Interviewer: The target is a eukaryotic glutaredoxin domain-containing protein: MVFSKSYCPYCKATKTLLRDMNATFEVYELDKESDGSAIQDALEEISNQRTVPNVFIGQKHIGGNSDLQALKKTALPGMLQKANAL

The starting nanobody, numbered sequentially like the target, is: EVQLVESGGGLVQPGGSLRLSCVGSGRTSGILAMGWYRQAPGQEPEFLARIAGRSRLEYADSVKGRFTISRDLAKSTVYLQMDYLKPEDTAVYYCNAFNLGLRRKAWGQGTQVTVSS

Modelled complex:
Amino acid sequence: MVFSKSYCPYCKATKTLLRDMNATFEVYELDKESDGSAIQDALEEISNQRTVPNVFIGQKHIGGNSDLQALKKTALPGMLQKANAL
Amino acid sequence: EVQLVESGGGLVQPGGSLRLSCVGSGRTSGILAMGWYRQAPGQEPEFLARIAGRSRLEYADSVKGRFTISRDLAKSTVYLQMDYLKPEDTAVYYCNAFNLGLRRKAWGQGTQVTVSS
């Protein structure tokens, strides 16, 4: 699950990484949803991260784009497989 | 997945009160927000109230001061306390939930509230 804002370059980079890995993922565009601000507040409570992209795999908080990019050649494929996203 | 069941609707006199319940079942541990909407026949759905995380509350202006959303922290249950009910509050009331990992928000089947003499 990728919590995103439609205009954000780092959100685009995260989506591109996951797409290039052929991962199955859902996107929630906080700037386009009426509850976006409320959901962002809830995300900050559970993850300590208010920024986008805010990425969850198998309901586990992974982090932002830099966190995902750092994991792409190591743990990320295994995390995606465990979540049935590959 | 999450399944939601609303209850507590019925017929009530103007000025009266009702308390709606929305009980979640299934994979409820990832619920980020729950909310209440209503829809009268031939009308668009209307947002009423939302609780997100531990303490983020939102109310539509049309119900502020009369409706109170709350939750049971031990359960995936949200309540809507409705006071000073008016005939224009007559509608089917729906709850929804946002859960991590769901493609779409979960919705209940609705409960009828009728405010009439």
């Amino acid at each position: 699950m990728v919590f995103s804002k439609s205009y954000c370059p780092y959100c685009k980079a995260t989506k591109t990484l996951l797409r290039d890995m052929n991962a199955t993922f859902e996107v929630y565009e906080l700037d386009k949803e009426s509850d976006g601000s409320a959901i962002q507040d809830a995300l900050e409570e559970i993850s300590n991260q208010r920024t986008v992209p805010n990425v969850f795999i198998g309901q586990k908080h992974i982090g932002g784009n830099s966190d995902l990019q750092a994991l792409k050649k190591t743990a990320l494929p295994g995390m995606l497989q465990k979540a049935n996203a590959l | 997945e999450v399944q939601l069941v609303e209850s507590g609707g019925g017929l009530v006199q103007p000025g009266g009160s009702l308390r709606l319940s929305c009980v979640g079942s299934g994979r409820t541990s990832g619920i980020l927000a729950m909310g209440w909407y209503r829809q009268a026949p031939g009308q668009e759905p209307e947002f009423l109230a939302r609780i997100a995380g531990r303490s983020r509350l939102e109310y539509a202006d049309s119900v502020k001061g009369r409706f109170t959303i709350s939750r049971d922290l031990a359960k995936s249950t949200v309540y809507l306390q409705m006071d000073y009910l008016k005939p224009e509050d007559t509608a089917v009331y729906y709850c929804n939930a946002f859960n991590l990992g769901l493609r779409r928000k979960a919705w209940g089947q609705g409960t009828q509230v009728t405010v009439s003499s």

Designer: Every structure and binding effect here is predicted by computation, not measured.

Interviewer: In the binder's CDR3, F98 packs on the target's F3, Y28 and I39, and L100 on F3 and F56. Do F98W and L100Q affect binding?

Designer: They seem to: predicted binding weakens sharply, and no reliable pose emerges. Extra bulk and a polar amide may both suit this hydrophobic patch poorly.

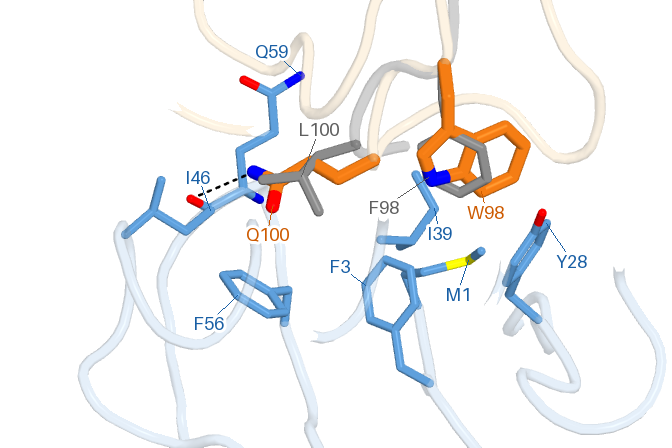
F98W and L100Q near target F3, Y28, I39 and F56, with old side chains gray, new ones orange and target residues blue. These views use one predicted model apiece and draw its polar contacts as dashes; some don't hold up in repeat predictions, and the text doesn't count them.

Interviewer: CDR1's L32 lies against the target's helical I39, A42, L43 and I46, while G53 grazes A42 and E45. What do you expect from L32I with G53A?

Designer: Binding is likely much impaired, with no trustworthy pose. Position 53 may need glycine's flexibility, but neither mutation is tested alone.

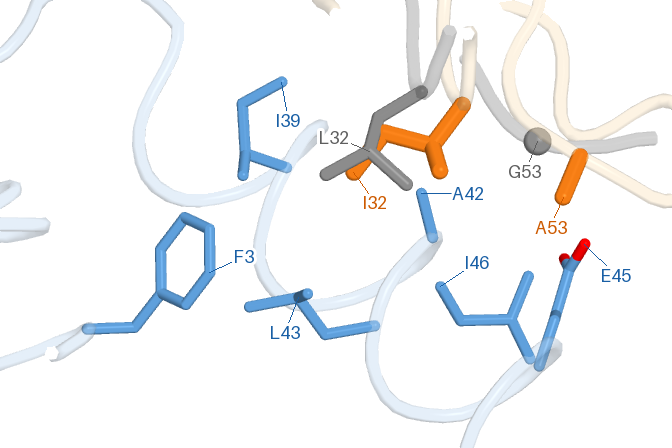
L32I and G53A beside target I39, A42, E45 and I46.

Interviewer: Say we make F98L, R103P and R104E. F98 covers the hydrophobic patch, R103 forms a salt bridge with target E26, and R104 has no steady partner. Gain, loss or no real change?

Designer: A predicted loss. L98 keeps Y28 and I39 but misses F3, and proline touches E26 without pairing charges. Added negative charge may also be unwelcome near this acidic surface.

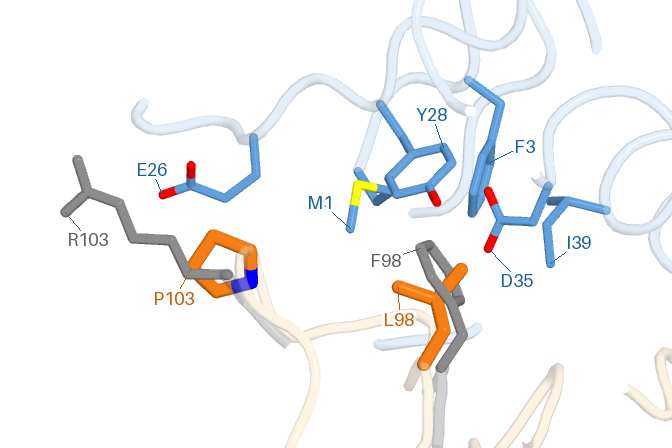
F98L and R103P with target F3, E26, Y28 and I39.

Interviewer: In CDR2, A52 rests on target A38, and R54 packs on E45, hydrogen-bonding to it through its own backbone. Do A52P and R54I weaken binding?

Designer: Yes, greatly, in the prediction. No convincing pose remains; perhaps proline and a beta-branched residue distort the loop. We keep the starting design.

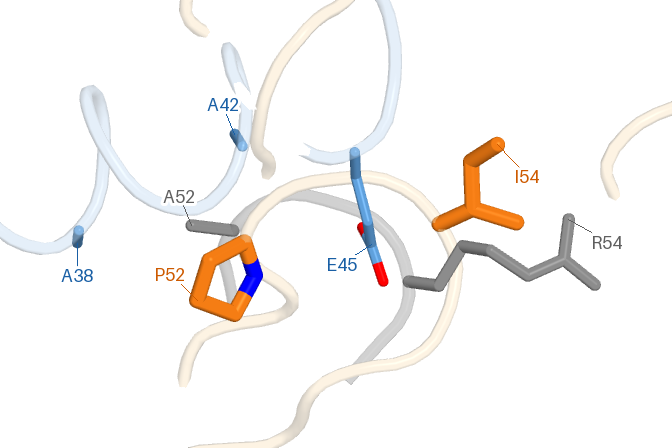
A52P and R54I near target A38, A42 and E45.

Interviewer: R56 hydrogen-bonds to target S37, packs on A38 and pairs with D41. L102 has no steady contact, and R103 pairs with E26. Do R56I, L102S and R103S affect binding?

Designer: They seem to: predicted binding improves, making this the working design. I56 lies on A38, D41 and E45, while S103 touches M1 and hydrogen-bonds to E26 through side chain and backbone. Binder R54 and S55 gain hydrogen bonds to E45. Closer fit may outweigh the two lost salt bridges.

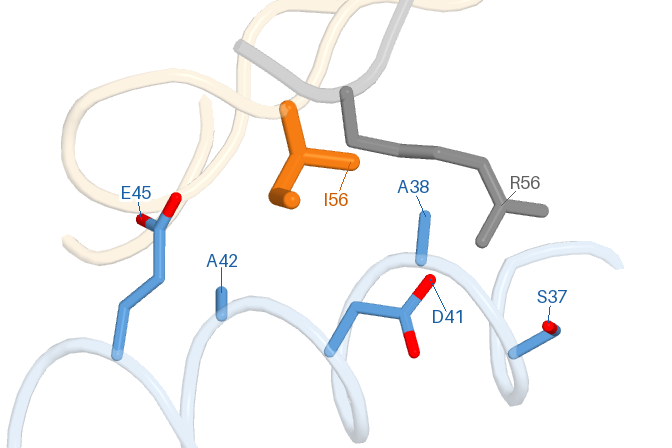
R56I against target S37, A38, D41 and E45.

Interviewer: R50 leans on target D35, and F98 on F3, Y28 and I39. What is the outlook for R50T with F98M?

Designer: Likely far weaker than the working design. T50 still touches D35, but M98 misses F3, and binder residues 54 and 55 lose part of their hold on E45. That suggests CDR2 shifts along the helix.

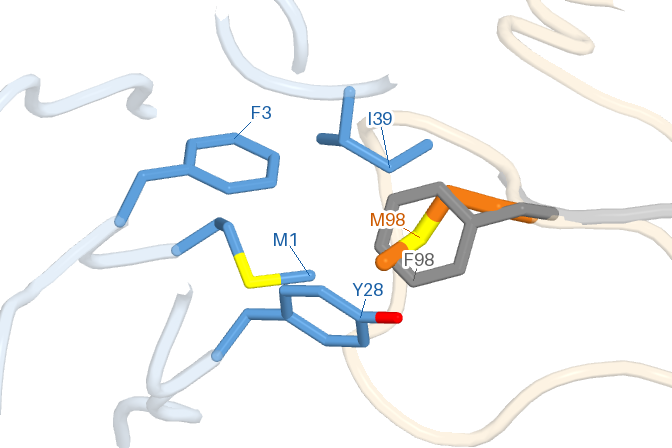
F98M with target F3, Y28 and I39.

Interviewer: Suppose we make R54H, S103Y and K105S. R54 holds target E45, S103 holds M1 and E26, and K105 bonds to Y28 and D35. Gain or loss?

Designer: A large predicted loss. H54 keeps only its backbone bond, Y103 loses serine's side-chain bond to E26, and S105 has no steady contact. Thinning several polar anchors together probably explains it.

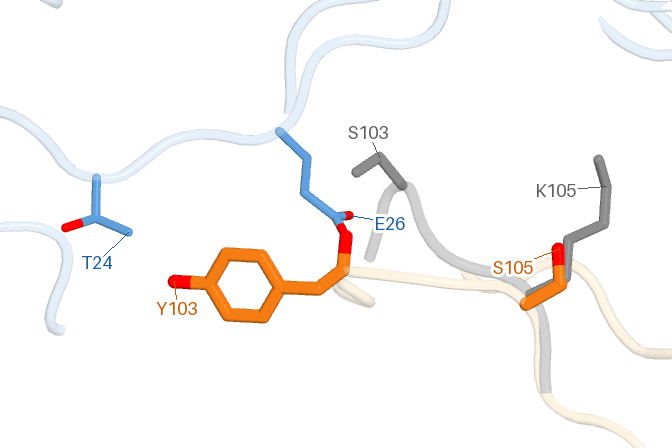
S103Y and K105S near target T24 and E26, with the old binder overlaid on the new pose.

Interviewer: L100 now packs on target F3, I46 and F56, while G101 and S102 brush M1 and E26. Do L100W, G101D and S102Q weaken binding?

Designer: Yes, predicted binding falls steeply. W100 trades I46 for Q59, and binder S103 loses its backbone bond to E26. Placing aspartate near that glutamate may add repulsion.

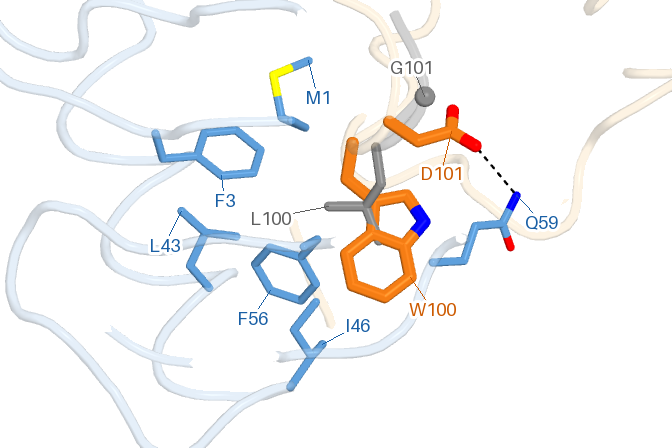
L100W and G101D near target M1, F3, I46, F56 and Q59.

Interviewer: R50 touches target D35, L100 the hydrophobic patch, and S103 both M1 and E26. Do R50K, L100G and S103G affect binding?

Designer: They seem to: predicted binding is much weaker, without a dependable pose. The glycines remove two contacting side chains and probably loosen CDR3.

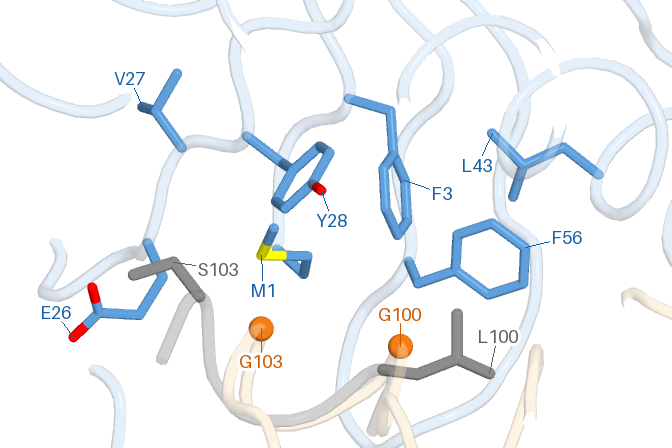
L100G and S103G with target M1, F3, E26 and F56.

Interviewer: S29 hydrogen-bonds to target Q59, and L100 meets F3, I46 and F56. What do you expect from S29D with L100I?

Designer: Likely improved binding, so both enter the working design. Yet D29 only skims Q59, and I100 packs on F56 alone. The contacts don't explain this gain.

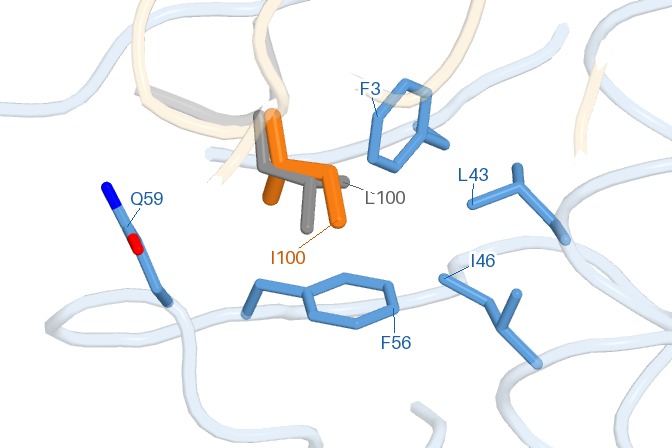
L100I among target F3, I46 and F56.

Interviewer: Say we introduce L32F, I100P and G101L. L32 sits on the target helix, I100 on F56, and G101 just reaches M1 and E26. Gain or loss?

Designer: A heavy predicted loss, with the pose unresolved. Phenylalanine could crowd the helix, while adding proline and removing glycine could reshape CDR3.

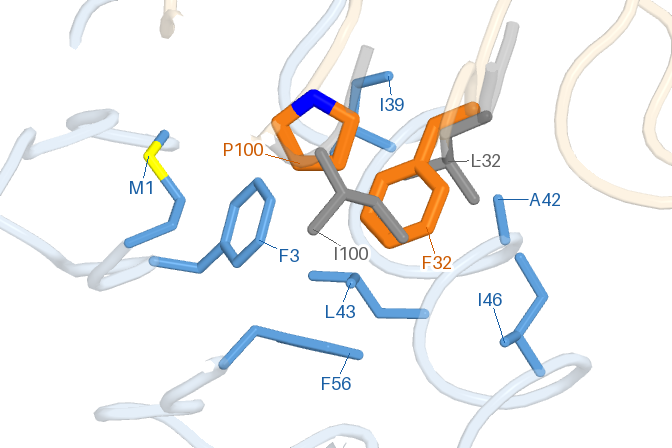
L32F and I100P near target F3, I39, I46 and F56.

Interviewer: F98 still contacts target F3, Y28 and I39, and S102 grazes M1 and E26. Do F98Y and S102F weaken binding?

Designer: Yes, markedly, and the prediction settles on no clear pose. Burying tyrosine's hydroxyl may be costly, or a ring at 102 may not fit.

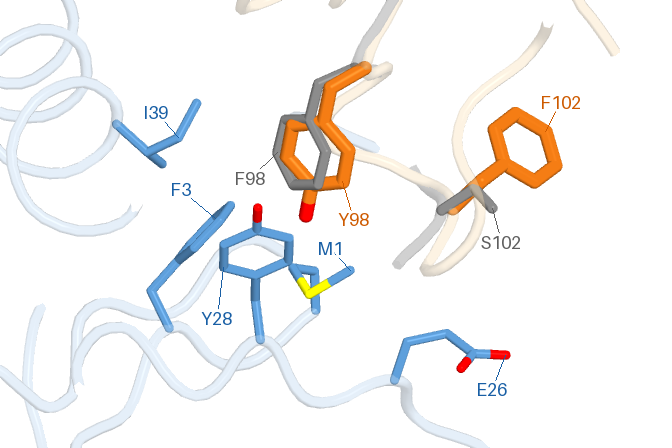
F98Y and S102F with target M1, F3, E26, Y28 and I39.

Interviewer: From those same F98 contacts, with N99 brushing target Q59 and I100 on F56, do F98L, N99S and I100L affect binding?

Designer: They seem to: predicted binding improves, and we carry all three forward. L98 keeps Y28 and I39, S99 grazes M1, and L100 spans F3, F56 and Q59. Binder L32 also reaches F3, so neighbors may cover what phenylalanine vacates. F98L belonged to a weaker design earlier, so its companions matter.

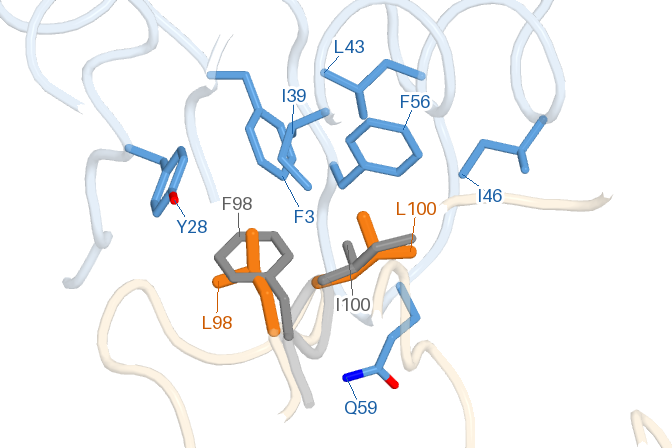
I100L and F98L against target F3, Y28, I39, F56 and Q59.

Interviewer: S55 hydrogen-bonds twice to target E45, L98 packs on Y28 and I39, and S102 skims M1 and E26. How should S55Y, L98V and S102W fare?

Designer: Binding is likely far worse. V98 keeps both partners and W102 hardly touches M1, but Y55 loses both hydrogen bonds, and binder I56 leaves A38 and E45. CDR2's grip on the helix probably depends on a small polar residue at 55.

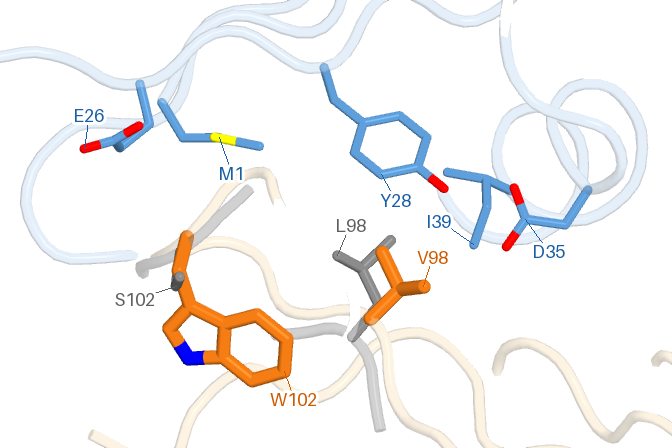
L98V and S102W near target M1, E26, Y28 and I39.

Interviewer: Suppose we make D29N, A52I and S102L. All three touch lightly: D29 at target Q59, A52 at A38, A42 and E45, and S102 at M1 and E26. Gain or loss?

Designer: A large predicted loss, with no credible pose. A light contact need not mean spare room, and isoleucine at 52 may push the helix away.

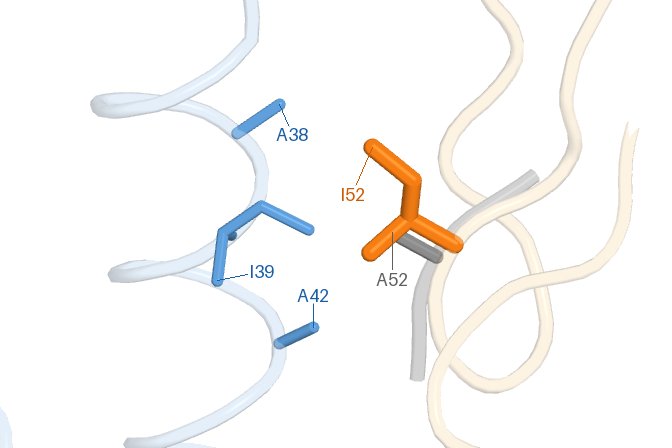
A52I facing target A38, I39 and A42.

Interviewer: L32 packs on target F3, I39, A42, L43 and I46, and R54 packs on and hydrogen-bonds to E45. Do L32I and R54Y weaken binding?

Designer: No, they are predicted to strengthen it, and both join the working design. I32 narrows its packing to F3 and I46. Y54 keeps its backbone bond and lies across E45 and I46, so its ring may add useful coverage of the helix. Evidently isoleucine can work at 32, despite the earlier result alongside G53A.

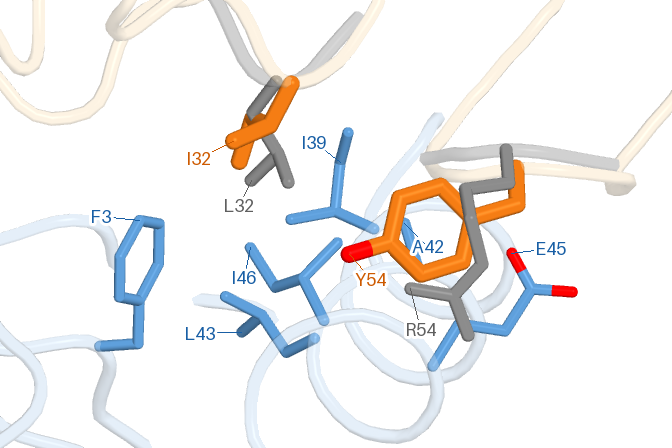
L32I and R54Y beside target F3, E45 and I46.

Interviewer: A33 just touches target I39, and I56 rests on A38, D41 and E45. Do A33V and I56L affect binding?

Designer: They seem to: predicted binding drops sharply. V33 packs on I39, but L56 loses A38, and binder R50 moves from D35 to A38. Even conservative mutations may upset a close fit.

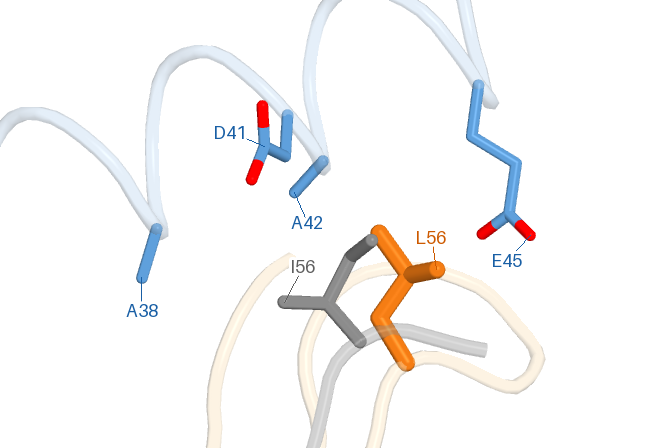
I56L with target A38, D41 and E45.

Interviewer: L98 sits on target Y28 and I39, and S99 brushes M1. What do you expect from L98F with S99K?

Designer: Likely impaired binding. F98 adds M1 and F3, but binder I32 loses F3, and G30 and L100 lose their hold on Q59, which K99 now grazes. The larger side chains may displace their neighbors.

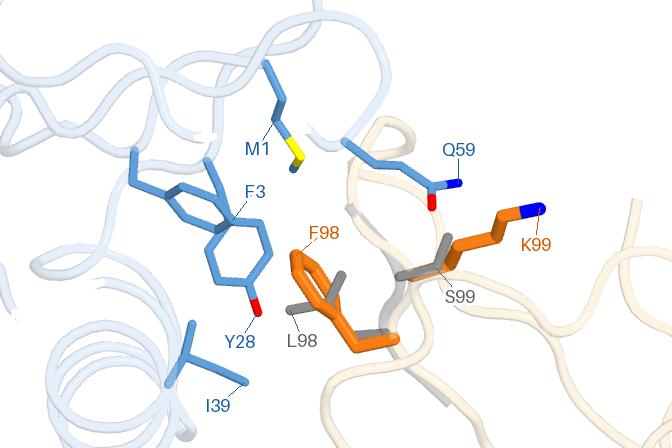
L98F and S99K near target M1, F3, Y28, I39 and Q59.

Interviewer: Which design is best overall?

Designer: It carries S29D, L32I, R54Y, R56I, F98L, N99S, L102S and R103S, with leucine restored at 100. It is predicted to bind far better than the start, with a confidently modelled interface: EVQLVESGGGLVQPGGSLRLSCVGSGRTDGIIAMGWYRQAPGQEPEFLARIAGYSILEYADSVKGRFTISRDLAKSTVYLQMDYLKPEDTAVYYCNALSLGSSRKAWGQGTQVTVSS

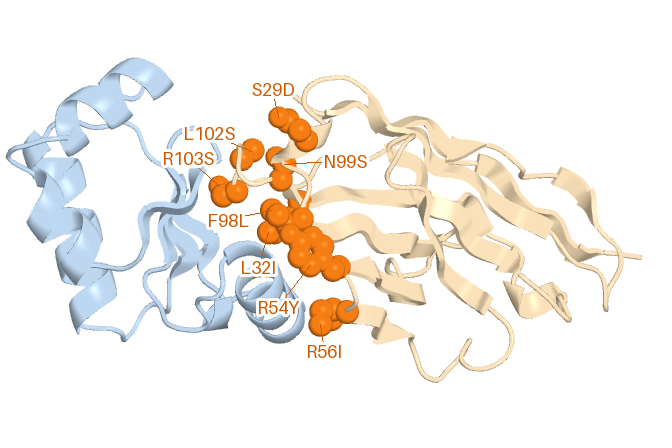
The final complex, with the target pale blue, the binder pale orange and side chains that differ from the start as orange spheres.

Interviewer: What does this target want from a binder?

Designer: The predictions favor medium-sized aliphatic side chains on its hydrophobic patch: binder I32 on target F3 and I46, L98 on Y28 and I39, and L100 on F3 and F56. Along the helix, they favor an aromatic Y54 over E45 and I46, a small S55 hydrogen-bonding to E45, and a branched I56 over A38, D41 and E45. Polar contacts complete the rim: binder S103 with target E26, R50 and K105 at D35, and G30's backbone with Q59.

They disfavor designs that enlarge 33, 52, 53, 55 or 102, replace G101, put tryptophan or tyrosine at 98, or strip out the polar anchors. Because these mutations come in groups, each individual preference remains an inference.